Designing a minibinder for a YdhG-like protein

The binder covers a face of beta strands on a YdhG-like domain-containing protein from Eubacteriales, along with the flanking loops and the edge of a helix.

Target sequence: MDWNAIYPGPEEPTAEQLSAYVSHPLWEPLNRWICEAYSLSRIYSYSSCSMGRGWNVKYRSGGKALCTLYPASGAFACLVVAPAQAEALLPTLSEYTQACWQAVKPMGSGRWLSLEVDSPEVVEDIKTLLMLKRPLKKQGQA

Starting binder, 78 residues: QNLSAGGTPEERKRRKQLISLIMLAKDQFADGNLDPAATVDDLLKSMQEALDAETDEYIKKGIREVLVLARAYKKAQQ

Modelled complex:
Amino acid sequence: MDWNAIYPGPEEPTAEQLSAYVSHPLWEPLNRWICEAYSLSRIYSYSSCSMGRGWNVKYRSGGKALCTLYPASGAFACLVVAPAQAEALLPTLSEYTQACWQAVKPMGSGRWLSLEVDSPEVVEDIKTLLMLKRPLKKQGQA
Amino acid sequence: QNLSAGGTPEERKRRKQLISLIMLAKDQFADGNLDPAATVDDLLKSMQEALDAETDEYIKKGIREVLVLARAYKKAQQ
Repeated sequence: MDWNAIYPGPEEPTAEQLSAYVSHPLWEPLNRWICEAYSLSRIYSYSSCSMGRGWNVKYRSGGKALCTLYPASGAFACLVVAPAQAEALLPTLSEYTQACWQAVKPMGSGRWLSLEVDSPEVVEDIKTLLMLKRPLKKQGQA
Repeated sequence: QNLSAGGTPEERKRRKQLISLIMLAKDQFADGNLDPAATVDDLLKSMQEALDAETDEYIKKGIREVLVLARAYKKAQQ
């Protein structure tokens, strides 16, 4: 909510400013995993829309979106377009992520998910969805 | 008022999901980065149906913002 009041722009926030605001133990581990697994850097993006206004963290691979992390005070959400192939993996995902999938209609060949990241299980679900979108040659064999 | 005051548990859940969809749609359009797996026609249909059914003015405003973006995106594709 109040993230935009603290960092309205035009300057990008630092990673430290975002981490301090989010103040959630899963924020840096998830960001670090994405950066390391895919050899990516954080892209700071500003949304000017009335819902979700403020700076967020976006990840792209090969010019295509992987996900966007939306900060909140003591919390964050991961916005991800889950490919249709994720349906076969649903039984292996947390009940929360399954419920999120069931609650949205298909859009094209995927589903648009917003996952509130409040447990390590949801972090693992996010990793699974990202690897389905962009397989990692080493991650897929681990 | 928006999310909390009077709805049944089912109505509150539906509205939370709708807000999440609005945020994700705006994220996709803000970057000019609509996922190729998603179609703008499906989004237009879903958002119009939600607008027609919704009574909360804050949520309706969010839906209208998505519709404006989606219509502009569709024109730009053509």

The target's strands carry hydrophobic L79 and W112 and basic K58 and R60, while its loops present M51 and M107. The binder's first helix makes most of the contacts.

All structures and effects on binding here are computed, with none measured. Each variant is made from and compared with the baseline, the best design so far. Swaps and "positions" always refer to the binder.

1. What comes of I to M at position 22, K to R at 26, Q to A at 28 and D to I at 31? Predicted affinity falls sharply. The original residues touch the target's M51, C49, W112 and K58, and position 31 forms a salt bridge with R60. The variant cannot be placed reliably, so no single swap can be blamed.

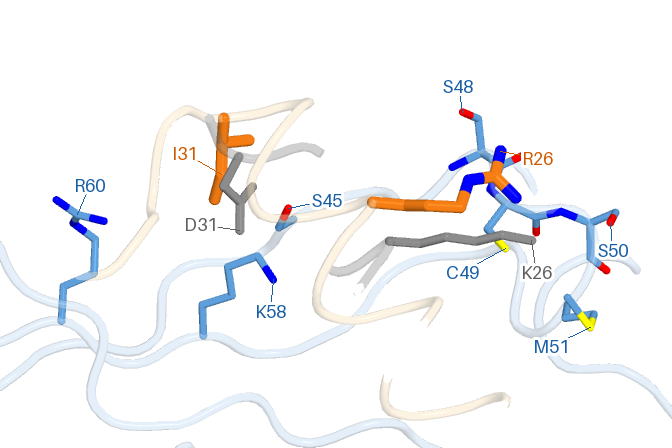
K to R at position 26 and D to I at 31 near target C49, K58 and R60, with old side chains gray, new ones orange and target residues blue. These views use one predicted model apiece and draw its polar contacts as dashes; only those that persist from model to model count as bonds in the text.

2. What about K to Y at position 26 alone? Predicted affinity rises greatly, and this becomes the baseline. Lysine touches the target's C49, while tyrosine lies against both S48 and C49, so its ring probably covers this loop better. The binder's D27 also trades target K58 and T68 for a hydrogen bond to S47.

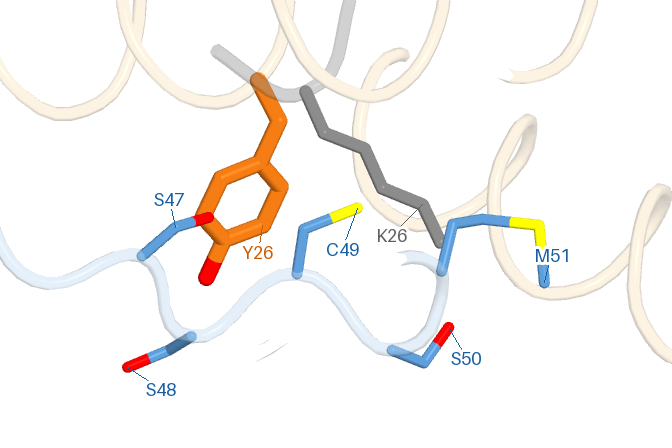
K to Y at position 26, beside target S48 and C49.

3. How does the binder take D to I at position 27, D to E at 42, L to M at 43 and E to Q at 65? There is a large fall in predicted affinity. The baseline residues hydrogen-bond to the target's S47, G108 and S50 and rest against M107 and W112. With no trustworthy model of the new complex, the cause stays open.

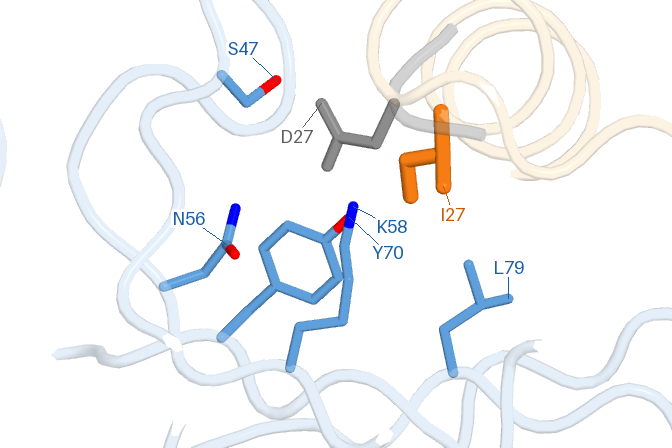
D to I at position 27, near target S47, K58 and Y70.

4. Does L to M at position 21 matter? Predicted affinity is about the same, so the baseline stays. Both side chains reach from the first helix to the target's M107 and W112, apparently serving this hydrophobic patch equally well.

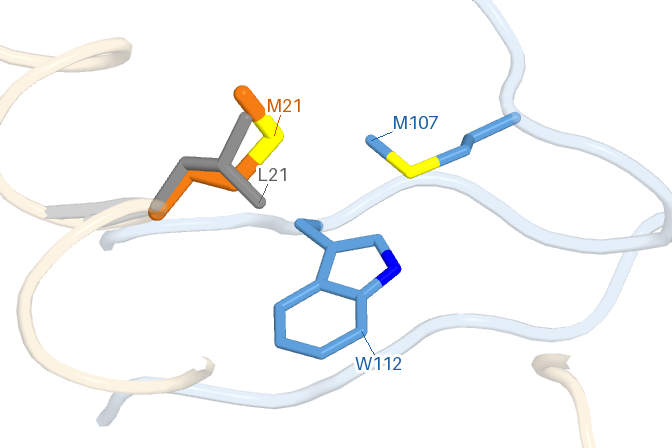
L to M at position 21, with target M107 and W112.

5. What does Y to A at position 58 do? It leaves predicted affinity level and is not kept. This third-helix tyrosine only grazes the target's M51, as does alanine, suggesting that the ring adds little.

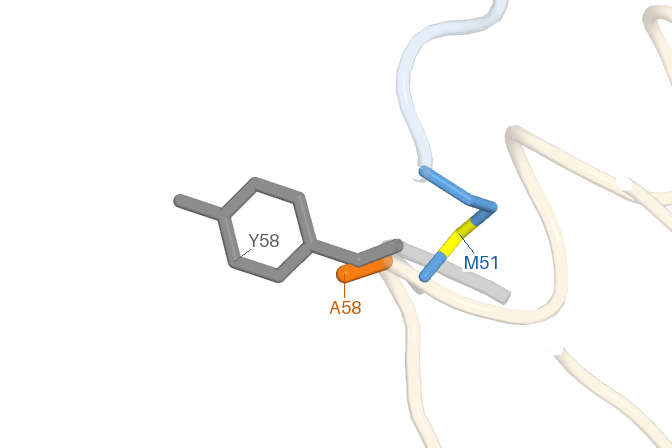
Y to A at position 58, near target M51.

6. And D to H at position 42? Predicted affinity falls. This second-helix residue keeps its hydrogen bond to the backbone of target G108 and gains contact with M107. Elsewhere, the binder's D35 loses target V81 and K133, and its D27 loses S47, which may outweigh the gain.

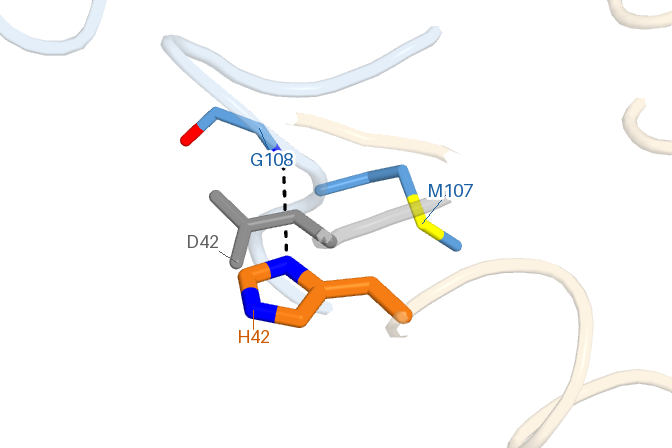
D to H at position 42, beside target M107 and G108.

7. How does L to V at position 21 fare? Predicted affinity holds steady, and leucine stays. The smaller valine still reaches the target's M107 and W112, so this site seems to accept hydrophobic side chains of several sizes.

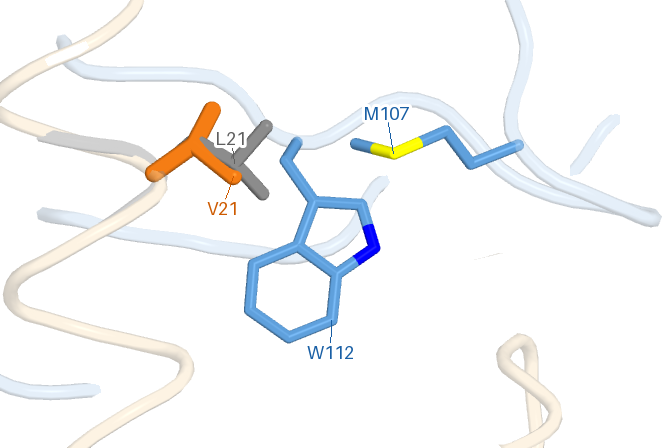
L to V at position 21, with target M107 and W112.

8. What follows from N to K at position 33? Predicted affinity falls. In the loop after the first helix, asparagine hydrogen-bonds to the backbone of target G63. Lysine gives up that bond and lies against the target's R60, where like charges probably repel.

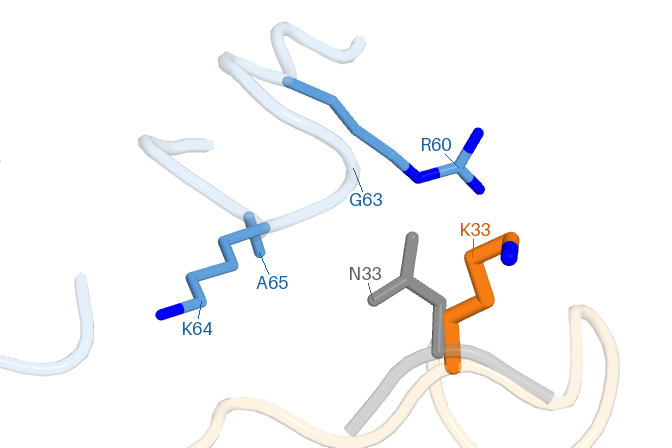
N to K at position 33, near target R60 and G63.

9. What about N to E at position 33? Predicted affinity hardly moves, and asparagine stays. Glutamate also gives up target G63 but forms salt bridges with K58 and R60, while the binder's D31 loses its own bridge to R60. The gains and losses plausibly cancel.

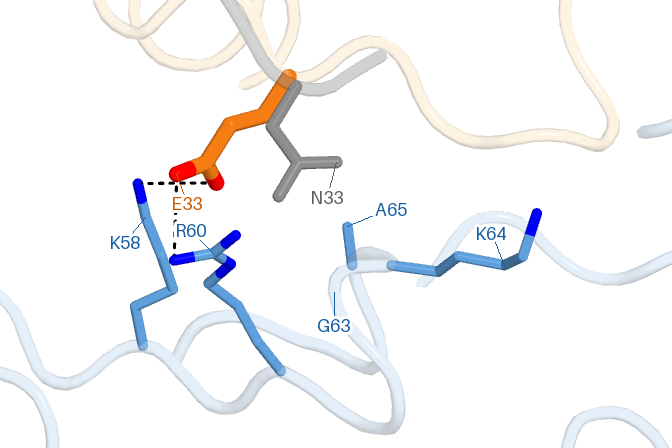
N to E at position 33, near target K58, R60 and G63.

10. What happens with L to H at position 24, Y to F at 26, D to T at 27 and I to V at 59? Together they make predicted affinity fall. Phenylalanine keeps the target's S48 and C49, and valine meets M51. Histidine bonds to Y70 but puts a polar ring against hydrophobic L79 and W112, and threonine loses the bond to S47. Either could be costly, though neither is tested alone.

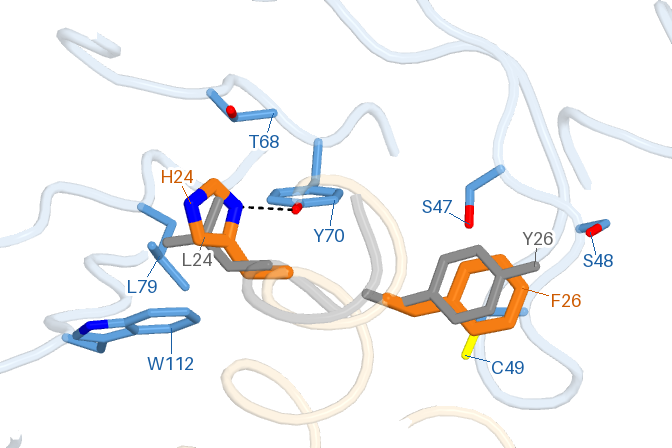
L to H at position 24 and Y to F at 26, with target C49, Y70, L79 and W112.

11. What results from K to L at position 13, L to M at 21, L to V at 43 and Y to A at 58? Predicted affinity rises, and all four enter the baseline. At position 13, lysine touches only the target's A103, whereas leucine covers A99, C100 and A103, a nonpolar stretch of helix. The other positions keep their partners. Since the swaps at 21 and 58 are neutral alone, leucine is a plausible cause, but its effect is not isolated.

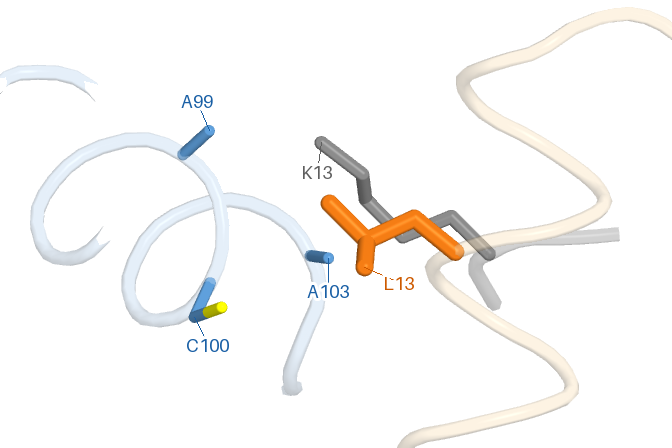
K to L at position 13, beside target A99, C100 and A103.

12. What is the effect of P to L at position 36? Predicted affinity falls. Proline rests on the target's K64, while leucine finds no lasting partner. The binder's D31 and N33 also lose target R60 and G63, so the rigid proline may hold this binder loop in shape.

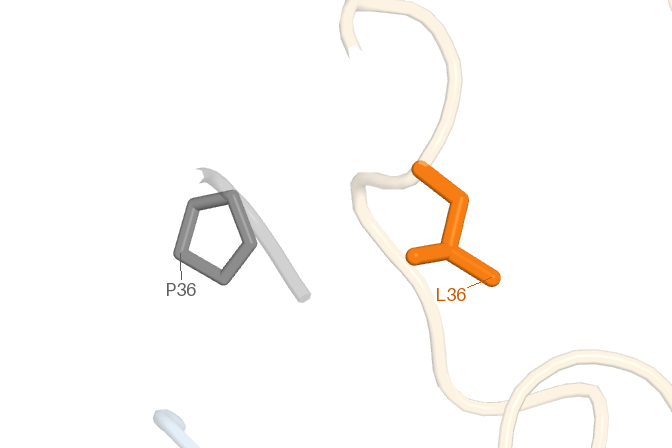
P to L at position 36, with the old binder laid onto the new pose and no target residue close enough to draw.

13. How about R to F at position 14, M to L at 21, I to N at 22 and S to I at 46? Predicted affinity falls steeply. All four keep their partners, and position 46 adds the target's K105, so these contacts explain little. Polar asparagine against target M51 is one suspect, and a lost hydrogen bond from the backbone of binder M23 to target Y70 is another.

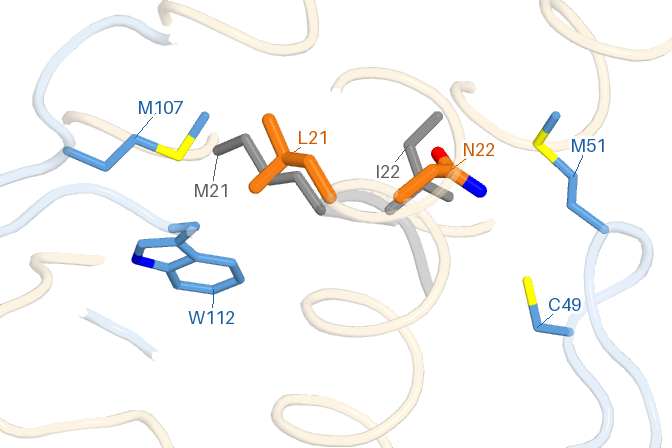
M to L at position 21 and I to N at 22, with target M51, M107 and W112.

14. Does V to I at position 43 make a difference? Predicted affinity is essentially unchanged, so valine stays. Both sit against the target's M107 and W112, and the extra carbon appears to add little.

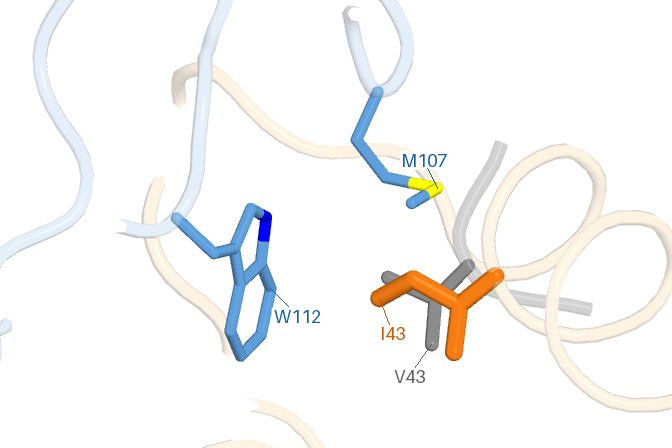
V to I at position 43, with target M107 and W112.

15. What does S to G at position 20 bring? Predicted affinity rises, and glycine joins the baseline. Serine touches the target's L79 and hydrogen-bonds to S114, while glycine scarcely reaches either. Removing the side chain may let the first helix settle against the strands: the binder's M23 gains target L79, its L24 gains V80, and its D27 trades bonds to S47 and Y70 for a salt bridge with K58.

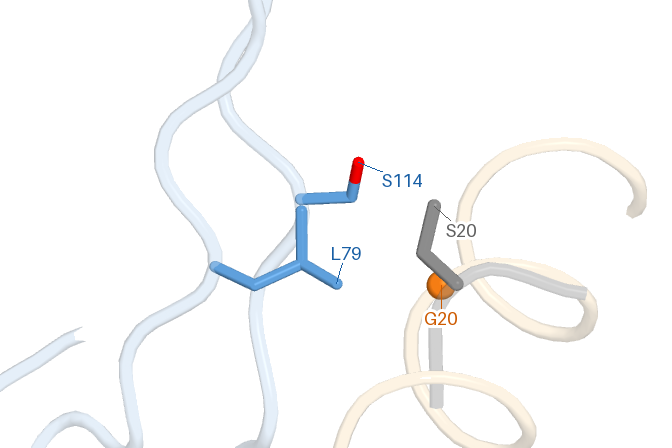
S to G at position 20, facing target L79 and S114.

16. And D to E at position 27? Predicted affinity stays level, and aspartate is retained. Both acids pair with the target's K58 and hydrogen-bond to T68. The longer glutamate also bonds to Y70, to no evident advantage.

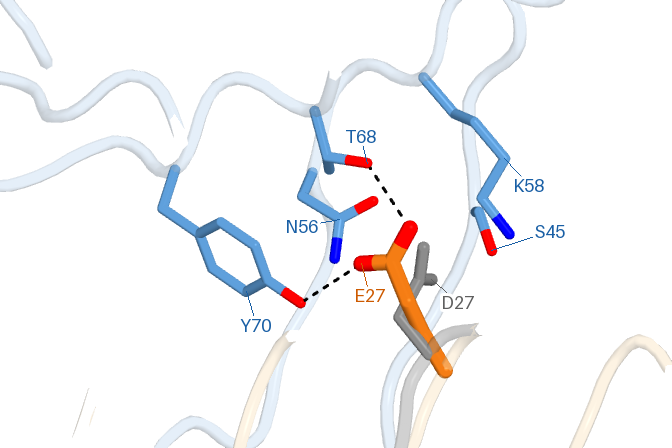
D to E at position 27, near target K58, T68 and Y70.

17. Where does G to V at position 20 lead? Predicted affinity falls a long way. Valine presses on the target's L79 and S114, which glycine only skims, and the binder's M23 and L24 lose target L79 and V80. A branched side chain probably props the helix away from the strands, consistent with glycine outdoing serine.

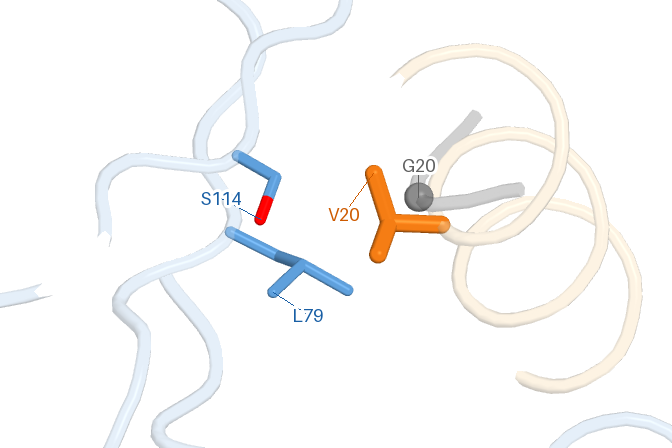
G to V at position 20, facing target L79 and S114.

18. What comes of M to E at position 23, A to K at 37, A to G at 38 and G to D at 62? The fall in predicted affinity is large. Glutamate leaves the target's M51 and brings a charge beside L79, while position 37 loses its backbone bonds to S109. Either may outweigh the two acids' new hydrogen bonds to target S47, Y70 and S50, but the effects cannot be separated.

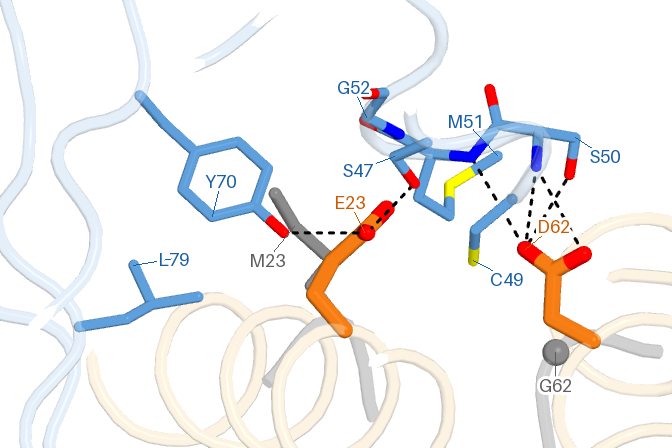
M to E at position 23 and G to D at 62, with target S50, M51, Y70 and L79.

19. How does the binder fare with L to Q at position 13, I to M at 19, D to E at 31 and D to I at 35? Predicted affinity falls heavily. Methionine keeps the target's M51, but glutamine only brushes the helix around A103. Position 31 moves its salt bridge from target R60 to K58, and position 35 loses V81 and K133. Several of these changes may contribute.

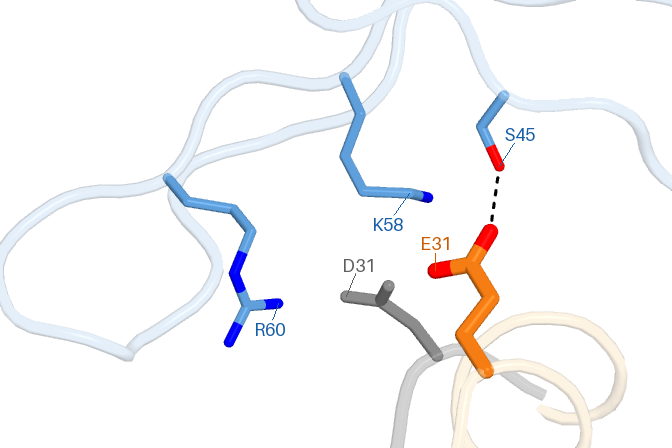
D to E at position 31, near target S45, K58 and R60.

The best design is variant 15: QNLSAGGTPEERLRRKQLIGMIMLAYDQFADGNLDPAATVDDVLKSMQEALDAETDEAIKKGIREVLVLARAYKKAQQ

It carries L13, G20, M21, Y26, V43 and A58. Its predicted affinity is far above that of the start, and its interface is modelled with confidence.

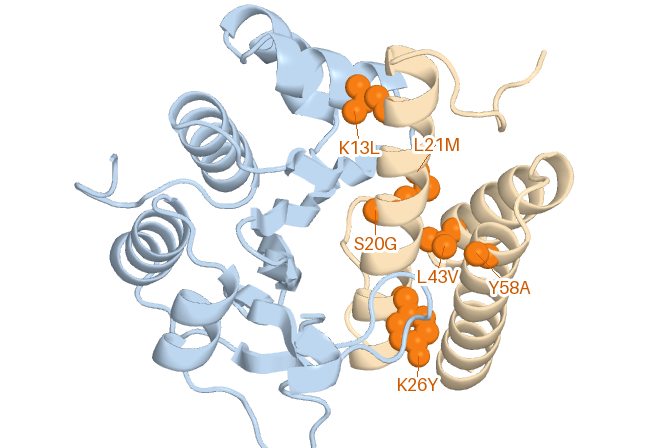
The final complex, with the target pale blue, the binder pale orange and side chains that differ from the start as orange spheres.

What does this target want from a binder? The predictions favor a first helix lying close to the strands, most clearly with tyrosine at position 26 against target S48 and C49, and glycine at 20 opposite L79 and S114. Positions 21 and 43 accept several hydrophobic side chains against target M107 and W112. Combined swaps suggest, less firmly, nonpolar residues at 13 for the target's helix, at 22 and 23 for M51, and at 24 for L79 and W112.

Around that core, the favored design sets acids at positions 27, 31 and 35 against the target's K58, R60 and K133, and keeps proline at 36 and backbone bonds from 37 to target S109. The predictions argue against bulk at position 20, lysine at 33, leucine at 36, histidine at 42 and, more tentatively, polar side chains in the hydrophobic core, even when they add hydrogen bonds.